The starting design is a 75-residue helical minibinder that lays its first and third helices against a mostly helical face of thiamine-phosphate synthase from Chloroflexota.

Target: MKIQGIYLIIDPTLTNNRSIFDIASWALSGGVSVIQYRDKISDRSEFLENSFQLKEICDSAEIPFIVNDAVDVALLTNSYGVHLGQSDLPIDYARQILSSDQIVGLSNDGMEQAKESEHKGSDYVAVGAVFPTRSLGKSSRIPVGLKKLEQIVNRMLIPVVAIGGISEDNLYDVRKTGVASACIVSDITLSESPENKVKNLRKIWFDY

Starting binder: MSRAFISLLRKLYKQLLKALERADYSEQMAAINSYLEQLEEVAKGNKEEEKLTEKVKNLVRIFMKAKEARDAANS

Folding the sequences together gives this model.
Amino acid sequence: MKIQGIYLIIDPTLTNNRSIFDIASWALSGGVSVIQYRDKISDRSEFLENSFQLKEICDSAEIPFIVNDAVDVALLTNSYGVHLGQSDLPIDYARQILSSDQIVGLSNDGMEQAKESEHKGSDYVAVGAVFPTRSLGKSSRIPVGLKKLEQIVNRMLIPVVAIGGISEDNLYDVRKTGVASACIVSDITLSESPENKVKNLRKIWFDY
Amino acid sequence: MSRAFISLLRKLYKQLLKALERADYSEQMAAINSYLEQLEEVAKGNKEEEKLTEKVKNLVRIFMKAKEARDAANS
Repeated sequence: MKIQGIYLIIDPTLTNNRSIFDIASWALSGGVSVIQYRDKISDRSEFLENSFQLKEICDSAEIPFIVNDAVDVALLTNSYGVHLGQSDLPIDYARQILSSDQIVGLSNDGMEQAKESEHKGSDYVAVGAVFPTRSLGKSSRIPVGLKKLEQIVNRMLIPVVAIGGISEDNLYDVRKTGVASACIVSDITLSESPENKVKNLRKIWFDY
Repeated sequence: MSRAFISLLRKLYKQLLKALERADYSEQMAAINSYLEQLEEVAKGNKEEEKLTEKVKNLVRIFMKAKEARDAANS
């Protein structure tokens, strides 16, 4: 398993009235490469329960499952890893809690943050928003853009995951920057058929 | 992980969350310690579960140490 290809974040606020478990199952049937669970509305006990169930779904498909923010839930579920933002628990403290084989990804909005994340021992860096977006509360008035994204990719020695405003219409351009993975959220989770959407995205990504 | 192991983790975590919110958490700690013993028993012969059990003990220690520091600062 590794961080590559189509990376999906599942969030209960972006489901088009479907369950997060159905969306996960459909995206996996379409061939998504990584699933992260992000939930800012459930209590921590419910978040743990949902994480166990999503982990089981991902394990059955042999796909990495990533927990957002909650290092304790990542440990308890034995997830592939955890994803942290710049205001979340510092990576050194996360490492003290996590098992040594669990990976840590960090969010970054530019070159200097990405370089610092790499220096601190991040296993991958997420860079965004690449394009304008309001998904997952990530409103940016000044997107990173493809040129800066490509510059960051050329400087990093660890995988770069592009995020923010990515859809079927612009994935080819994102792929051209050389990122290891593209994180796509609402274009998948709000689609009438997440399975078919992921199949189309995979064609663009892997036929490149 | 086995279903029995996961069930114990769920029960332990609920007690840990309750302990963090309470001034008198003696009942929660007794339950947590009992679940840790049960986790050790269920995990016998499963290297992954044995390793995770040790990490869970560390998690409990870290959380309770942070709570004790917070409670002392507020007293």

On helix 1, I6, L9 and R10 gather around target F52, with R10 also forming a salt bridge to target E49. Y13 lies among target R44, L48 and L76 and hydrogen-bonds to D72, while L17 rests on target R44 and S45. From helix 3, L52, K55 and L59 cover target L75, F63 meets target D72, and E48, K55 and N58 supply hydrogen bonds. All structures and binding effects here are computed, and none has been measured.

## Candidate 1

K51N/K55I ranks far below the parent, which at this point is the starting design. The candidate has no reliable pose to inspect. In the parent, K51 only grazes target S100, but K55 lies across target L75 and hydrogen-bonds to the backbone of Q96 and L98. An isoleucine side chain cannot donate those bonds, which makes K55I the likelier culprit.

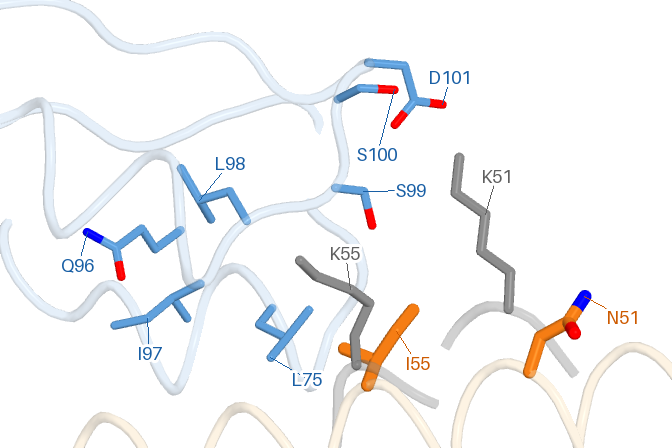
K51N/K55I near target L75, Q96, L98 and S100, with old side chains gray, new ones orange and target residues blue. Throughout, dashed lines are the polar contacts of just the one model drawn; some don't hold up in repeat predictions, and the text doesn't count them.

## Candidate 2

With V56M/L59V, predicted affinity falls sharply, and the binder cannot be placed with confidence. The parent's V56 hardly reaches target L75 and L76, whereas L59 sits against both and against D72. Valine may be too short to fill that space, or methionine may crowd it.

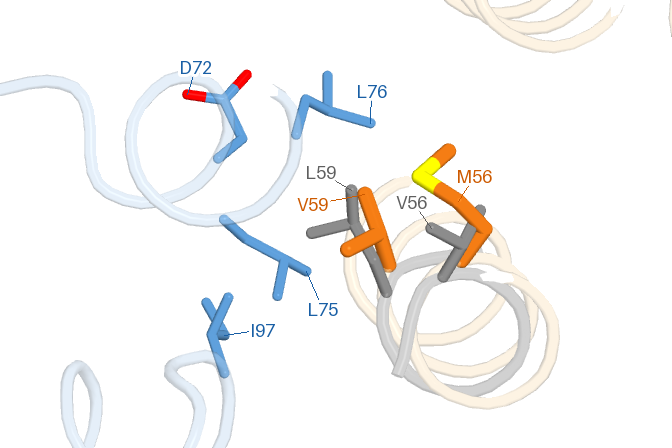
V56M/L59V beside target D72, L75 and L76.

## Candidate 3

R10I/N33D ranks far higher and becomes the parent. I10 keeps the arginine's contacts with target E49 and F52 but gives up the salt bridge, which binder K14 now makes while also touching target S45. L9 additionally reaches target L76. A compact hydrophobic residue plausibly suits the F52 ring, with lysine taking over the charge pairing. Position 33, on helix 2, makes no lasting target contact in either form, though an indirect contribution cannot be excluded.

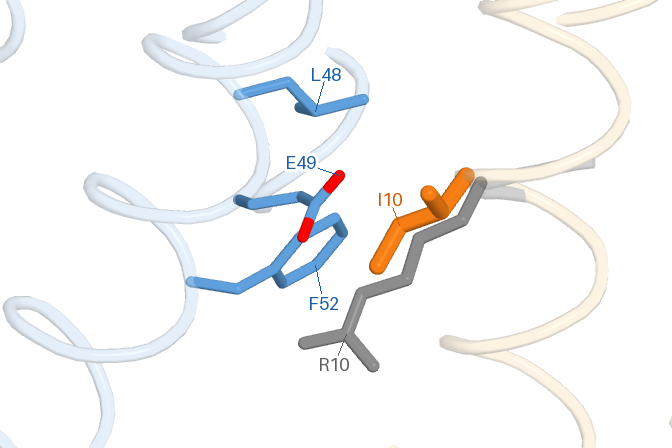
R10I beside target L48, E49 and F52.

## Candidate 4

I6R/L9M lowers predicted affinity, and the parent stays. R6 still touches target F52 and adds a salt bridge to E56, while M9 keeps the leucine's contacts with target F52 and L76. Binder M1 moves from target T77 to F52, and V56 meets target L76. The contacts do not explain the loss, although two more flexible side chains may cost more to order.

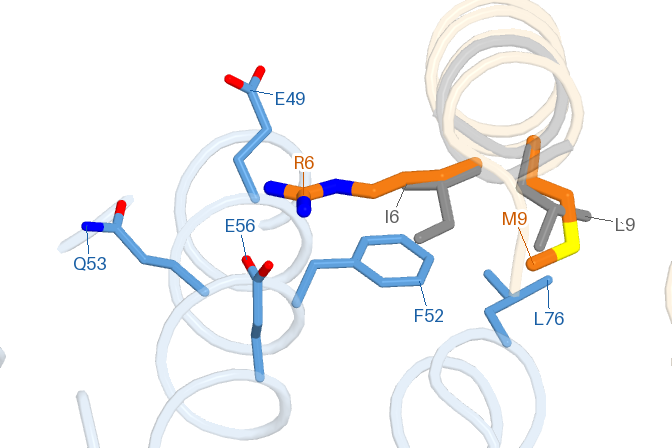
I6R/L9M with target F52, E56 and L76.

## Candidate 5

Y13M/E48L drops far down the ranking, and its binding mode is uncertain. Methionine lacks both the ring that Y13 sets among target R44, L48 and L76 and the hydroxyl suited to bonding with D72. Leucine likewise cannot reproduce the hydrogen bond from binder E48 to target N78. Either loss could matter.

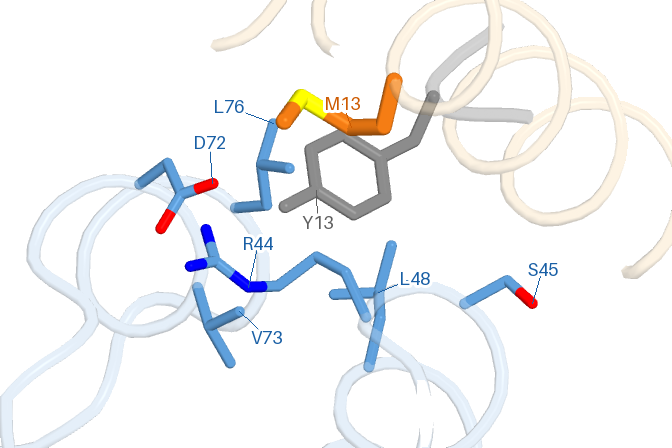
Y13M among target R44, L48, D72 and L76.

## Candidate 6

Predicted affinity falls steeply for L17Q/K55Y, which has no dependable pose. Glutamine puts a polar amide where L17 leans on target R44 and S45. Tyrosine puts a rigid ring where the flexible K55 crosses target L75 to reach the L98 backbone, and may be unable to follow that path.

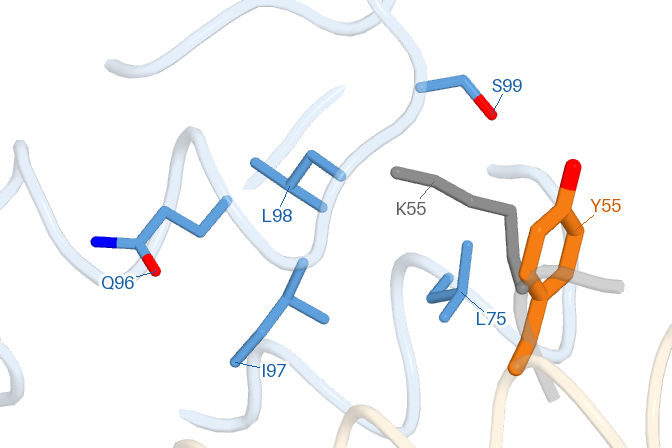
K55Y near target L75 and the Q96 to S99 segment.

## Candidate 7

K14L/K55E ranks much lower than the parent. L14 loses the salt bridge to target E49 and scarcely meets S45, and the neighboring I10 and L17 lose touch with those same residues, respectively. E55 stays on target L75 but trades the L98 backbone bond for one to S99, as might be expected of a carboxylate that cannot donate to a carbonyl. New links from binder K51 to target S99 and D101 evidently do not compensate.

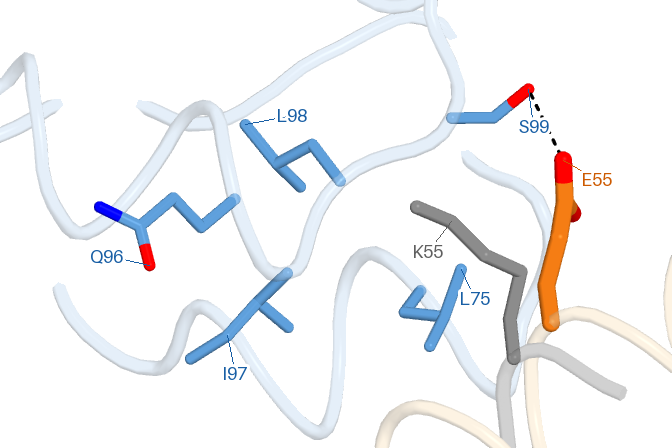
K55E with target L75, L98 and S99.

## Candidate 8

For E48L/L59I, the ranking falls a long way and no trustworthy pose emerges. The side chain that hydrogen-bonds to target N78 is again removed. Isoleucine matches leucine in size, but it branches nearer the backbone and may fit poorly against target D72, L75 and L76. The pairing leaves the cause unresolved.

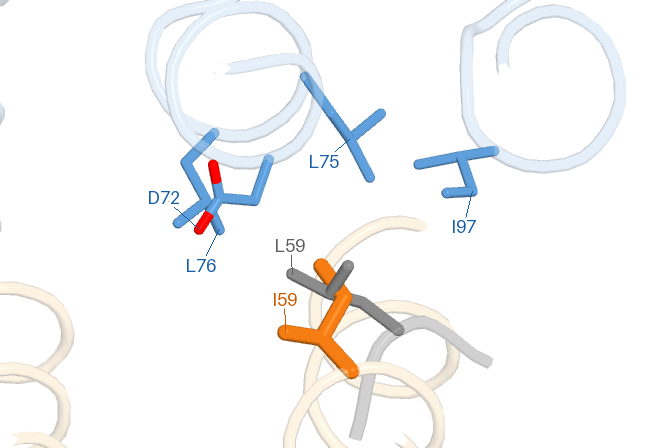
L59I against target D72, L75 and L76.

## Candidate 9

L9A/N58F brings a large fall in predicted affinity. Where L9 spans target F52 and L76, alanine only brushes F52, so hydrophobic cover is probably lost. F58 finds target I97, whereas the parent's asparagine just skims Q96. Neither that contact nor a new hydrogen bond from binder Y13 to target R44 rescues the candidate.

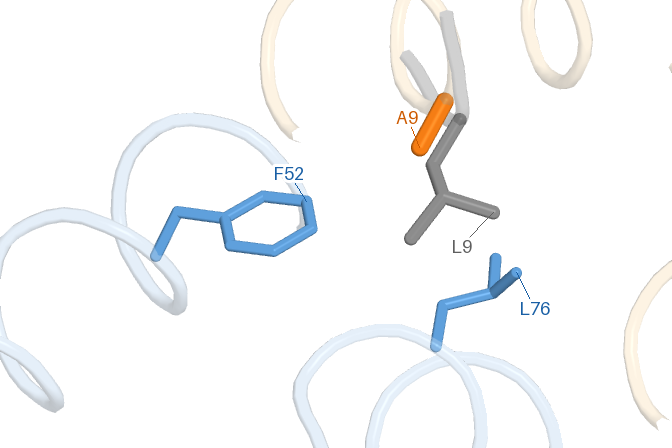
L9A next to target F52 and L76.

## Candidate 10

E48H/F63L ranks well below the parent. H48 still touches target N78 but makes no hydrogen bond to it, and the smaller L63 no longer holds the phenylalanine's contact with target D72. Binder L9 also leaves target L76, although Y13 gains V73. Both mutations give something up on helix 3, so the cost may be shared.

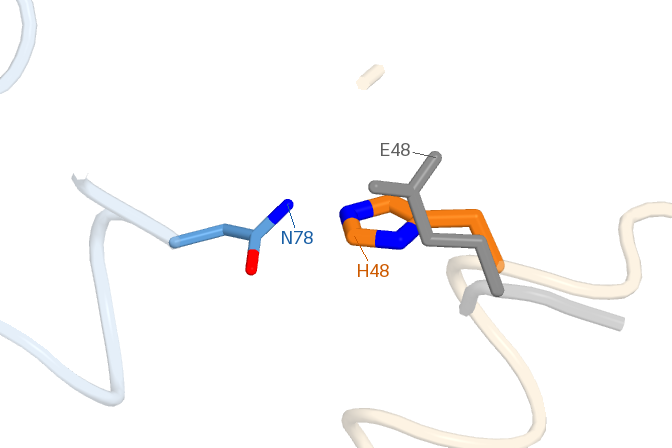
E48H beside target N78.

## Candidate 11

Predicted affinity is much lower with L17Y/E48Y. Y17 keeps target R44, loses S45 and gains a hydrogen bond to D72, while Y48 touches target N78 without the glutamate's bond. Further along helix 1, L9 comes away from target F52 and L76, and K14 loses its salt bridge to target E49. The added bulk seems to disturb how that helix sits.

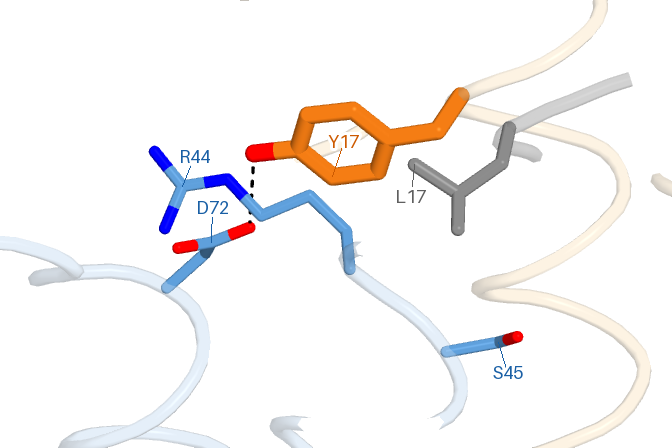
L17Y with target R44, S45 and D72.

## Candidate 12

L9A/Q15A ranks lower and is not kept. A9 touches target F52 but lacks the leucine's reach to L76, which binder V56 now contacts. Position 15 stays clear of the target throughout, so the shortened residue 9 is the more likely cause. The fall is smaller than with L9A/N58F, hinting that F58 carries a cost of its own.

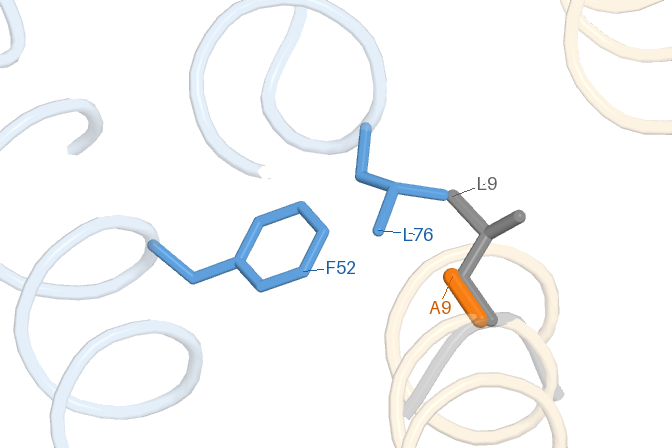
L9A with target F52 and L76.

## Candidate 13

With I10V/Y13N, predicted affinity falls heavily. V10 touches target L48 instead of E49 and F52. N13 preserves the hydrogen bond to target D72 and contact with L48 and L76, but loses R44, and binder L9 slips off target F52 and L76. Helix 3 gains contacts at target Q96 and I97, yet the result suggests that the D72 bond is not enough without the bulk around it.

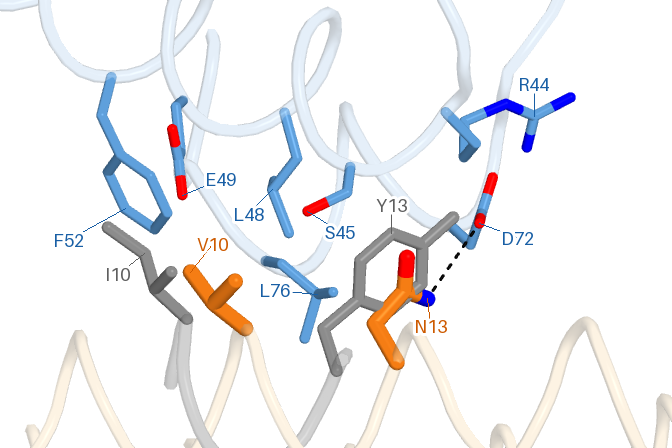
I10V/Y13N among target R44, L48, E49, F52, D72 and L76.

## Candidate 14

Q28E/K55R raises predicted affinity and is carried forward as the parent. R55 lies on target L75 as the lysine does, but extends the backbone hydrogen bonding from L98 to Q96 and I97 as well. Its broad guanidinium group is well suited to a run of carbonyls. Binder N58 now bonds to the target Q96 backbone and L59 reaches I97, though L9 loses target L76. Position 28 has no persistent target contact before or after, so R55 is the likelier source of the gain, although it is not tested alone.

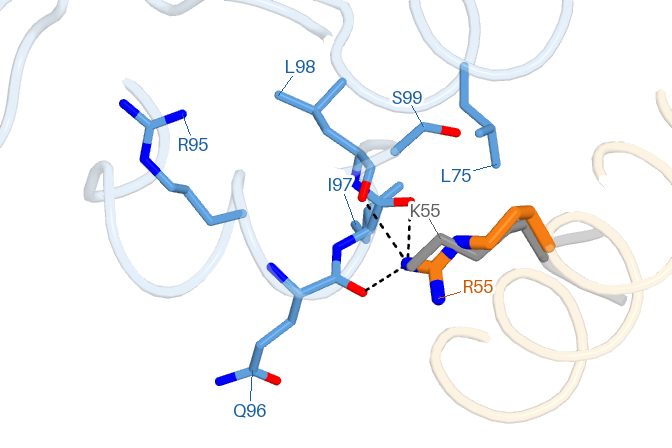
K55R with target L75, Q96, I97 and L98.

## Candidate 15

I6L/K14H ranks far beneath the new parent, and its placement is unreliable. Leucine changes the shape presented to target F52. Histidine, shorter than lysine and mostly neutral, is a poor substitute in the salt bridge to target E49. That fits the result for K14L/K55E, although both candidates carry a second mutation.

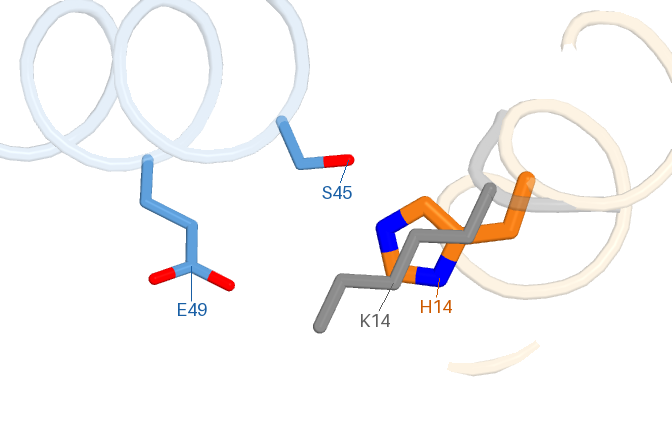
K14H near target S45 and E49.

## Candidate 16

I6Y/L9Y sends predicted affinity sharply down. The pose shifts, and both positions leave target F52. Y6 hydrogen-bonds to target S45 and E49, Y9 bonds to target D72 and touches L76, and I10 moves from target E49 and F52 to R44 and S45. The tyrosines appear too large for the original seat, and their polar contacts do not make up for leaving it.

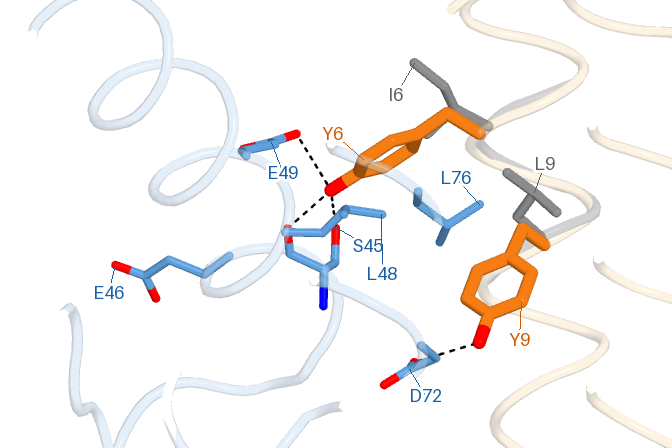
I6Y/L9Y with target S45, E49, D72 and L76, with the old binder laid onto the new pose.

## The final design and what the target favors

The best design is candidate 14, which carries R10I/Q28E/N33D/K55R. It ranks far above the start and has a confidently predicted interface.

Final binder: MSRAFISLLIKLYKQLLKALERADYSEEMAAIDSYLEQLEEVAKGNKEEEKLTERVKNLVRIFMKAKEARDAANS

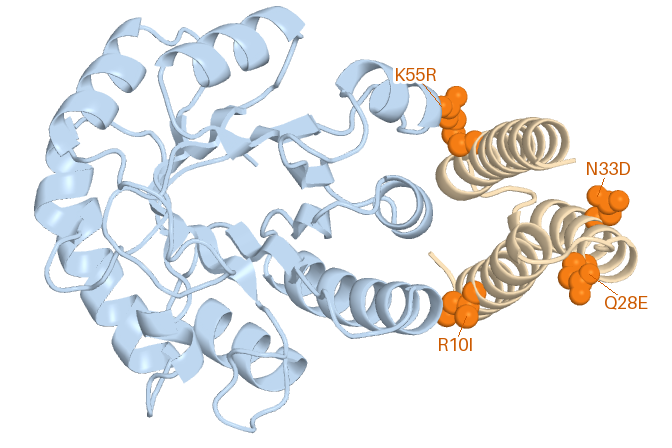
The whole final complex, with the target pale blue, the binder pale orange and side chains that differ from the start as orange spheres.

On helix 1, the predictions favor medium-sized aliphatic residues around target F52, as in I6, L9 and I10. They favor tyrosine at binder position 13, combining broad contact with a hydrogen bond to target D72, then lysine at 14 to pair with target E49 and leucine at 17 against target R44 and S45.

On helix 3, they favor a long, positively charged donor at 55, with arginine in the best design crossing target L75 to bond with the Q96 to L98 backbone. L52 and L59 cover the hydrophobic surface at target L75, with L59 extending to L76 and I97. E48 and N58 provide hydrogen bonds to target N78 and Q96, and F63 reaches target D72.

The changes to avoid are shrinking binder positions 9, 13 or 59, crowding 6, 9 or 17 with tyrosine, removing the positive charge at 14 or 55, and giving up the hydrogen bond at 48. Because every mutation comes with a partner, these preferences are inferences. Across the candidates, an added polar contact does not rescue predicted affinity when the existing fit is lost.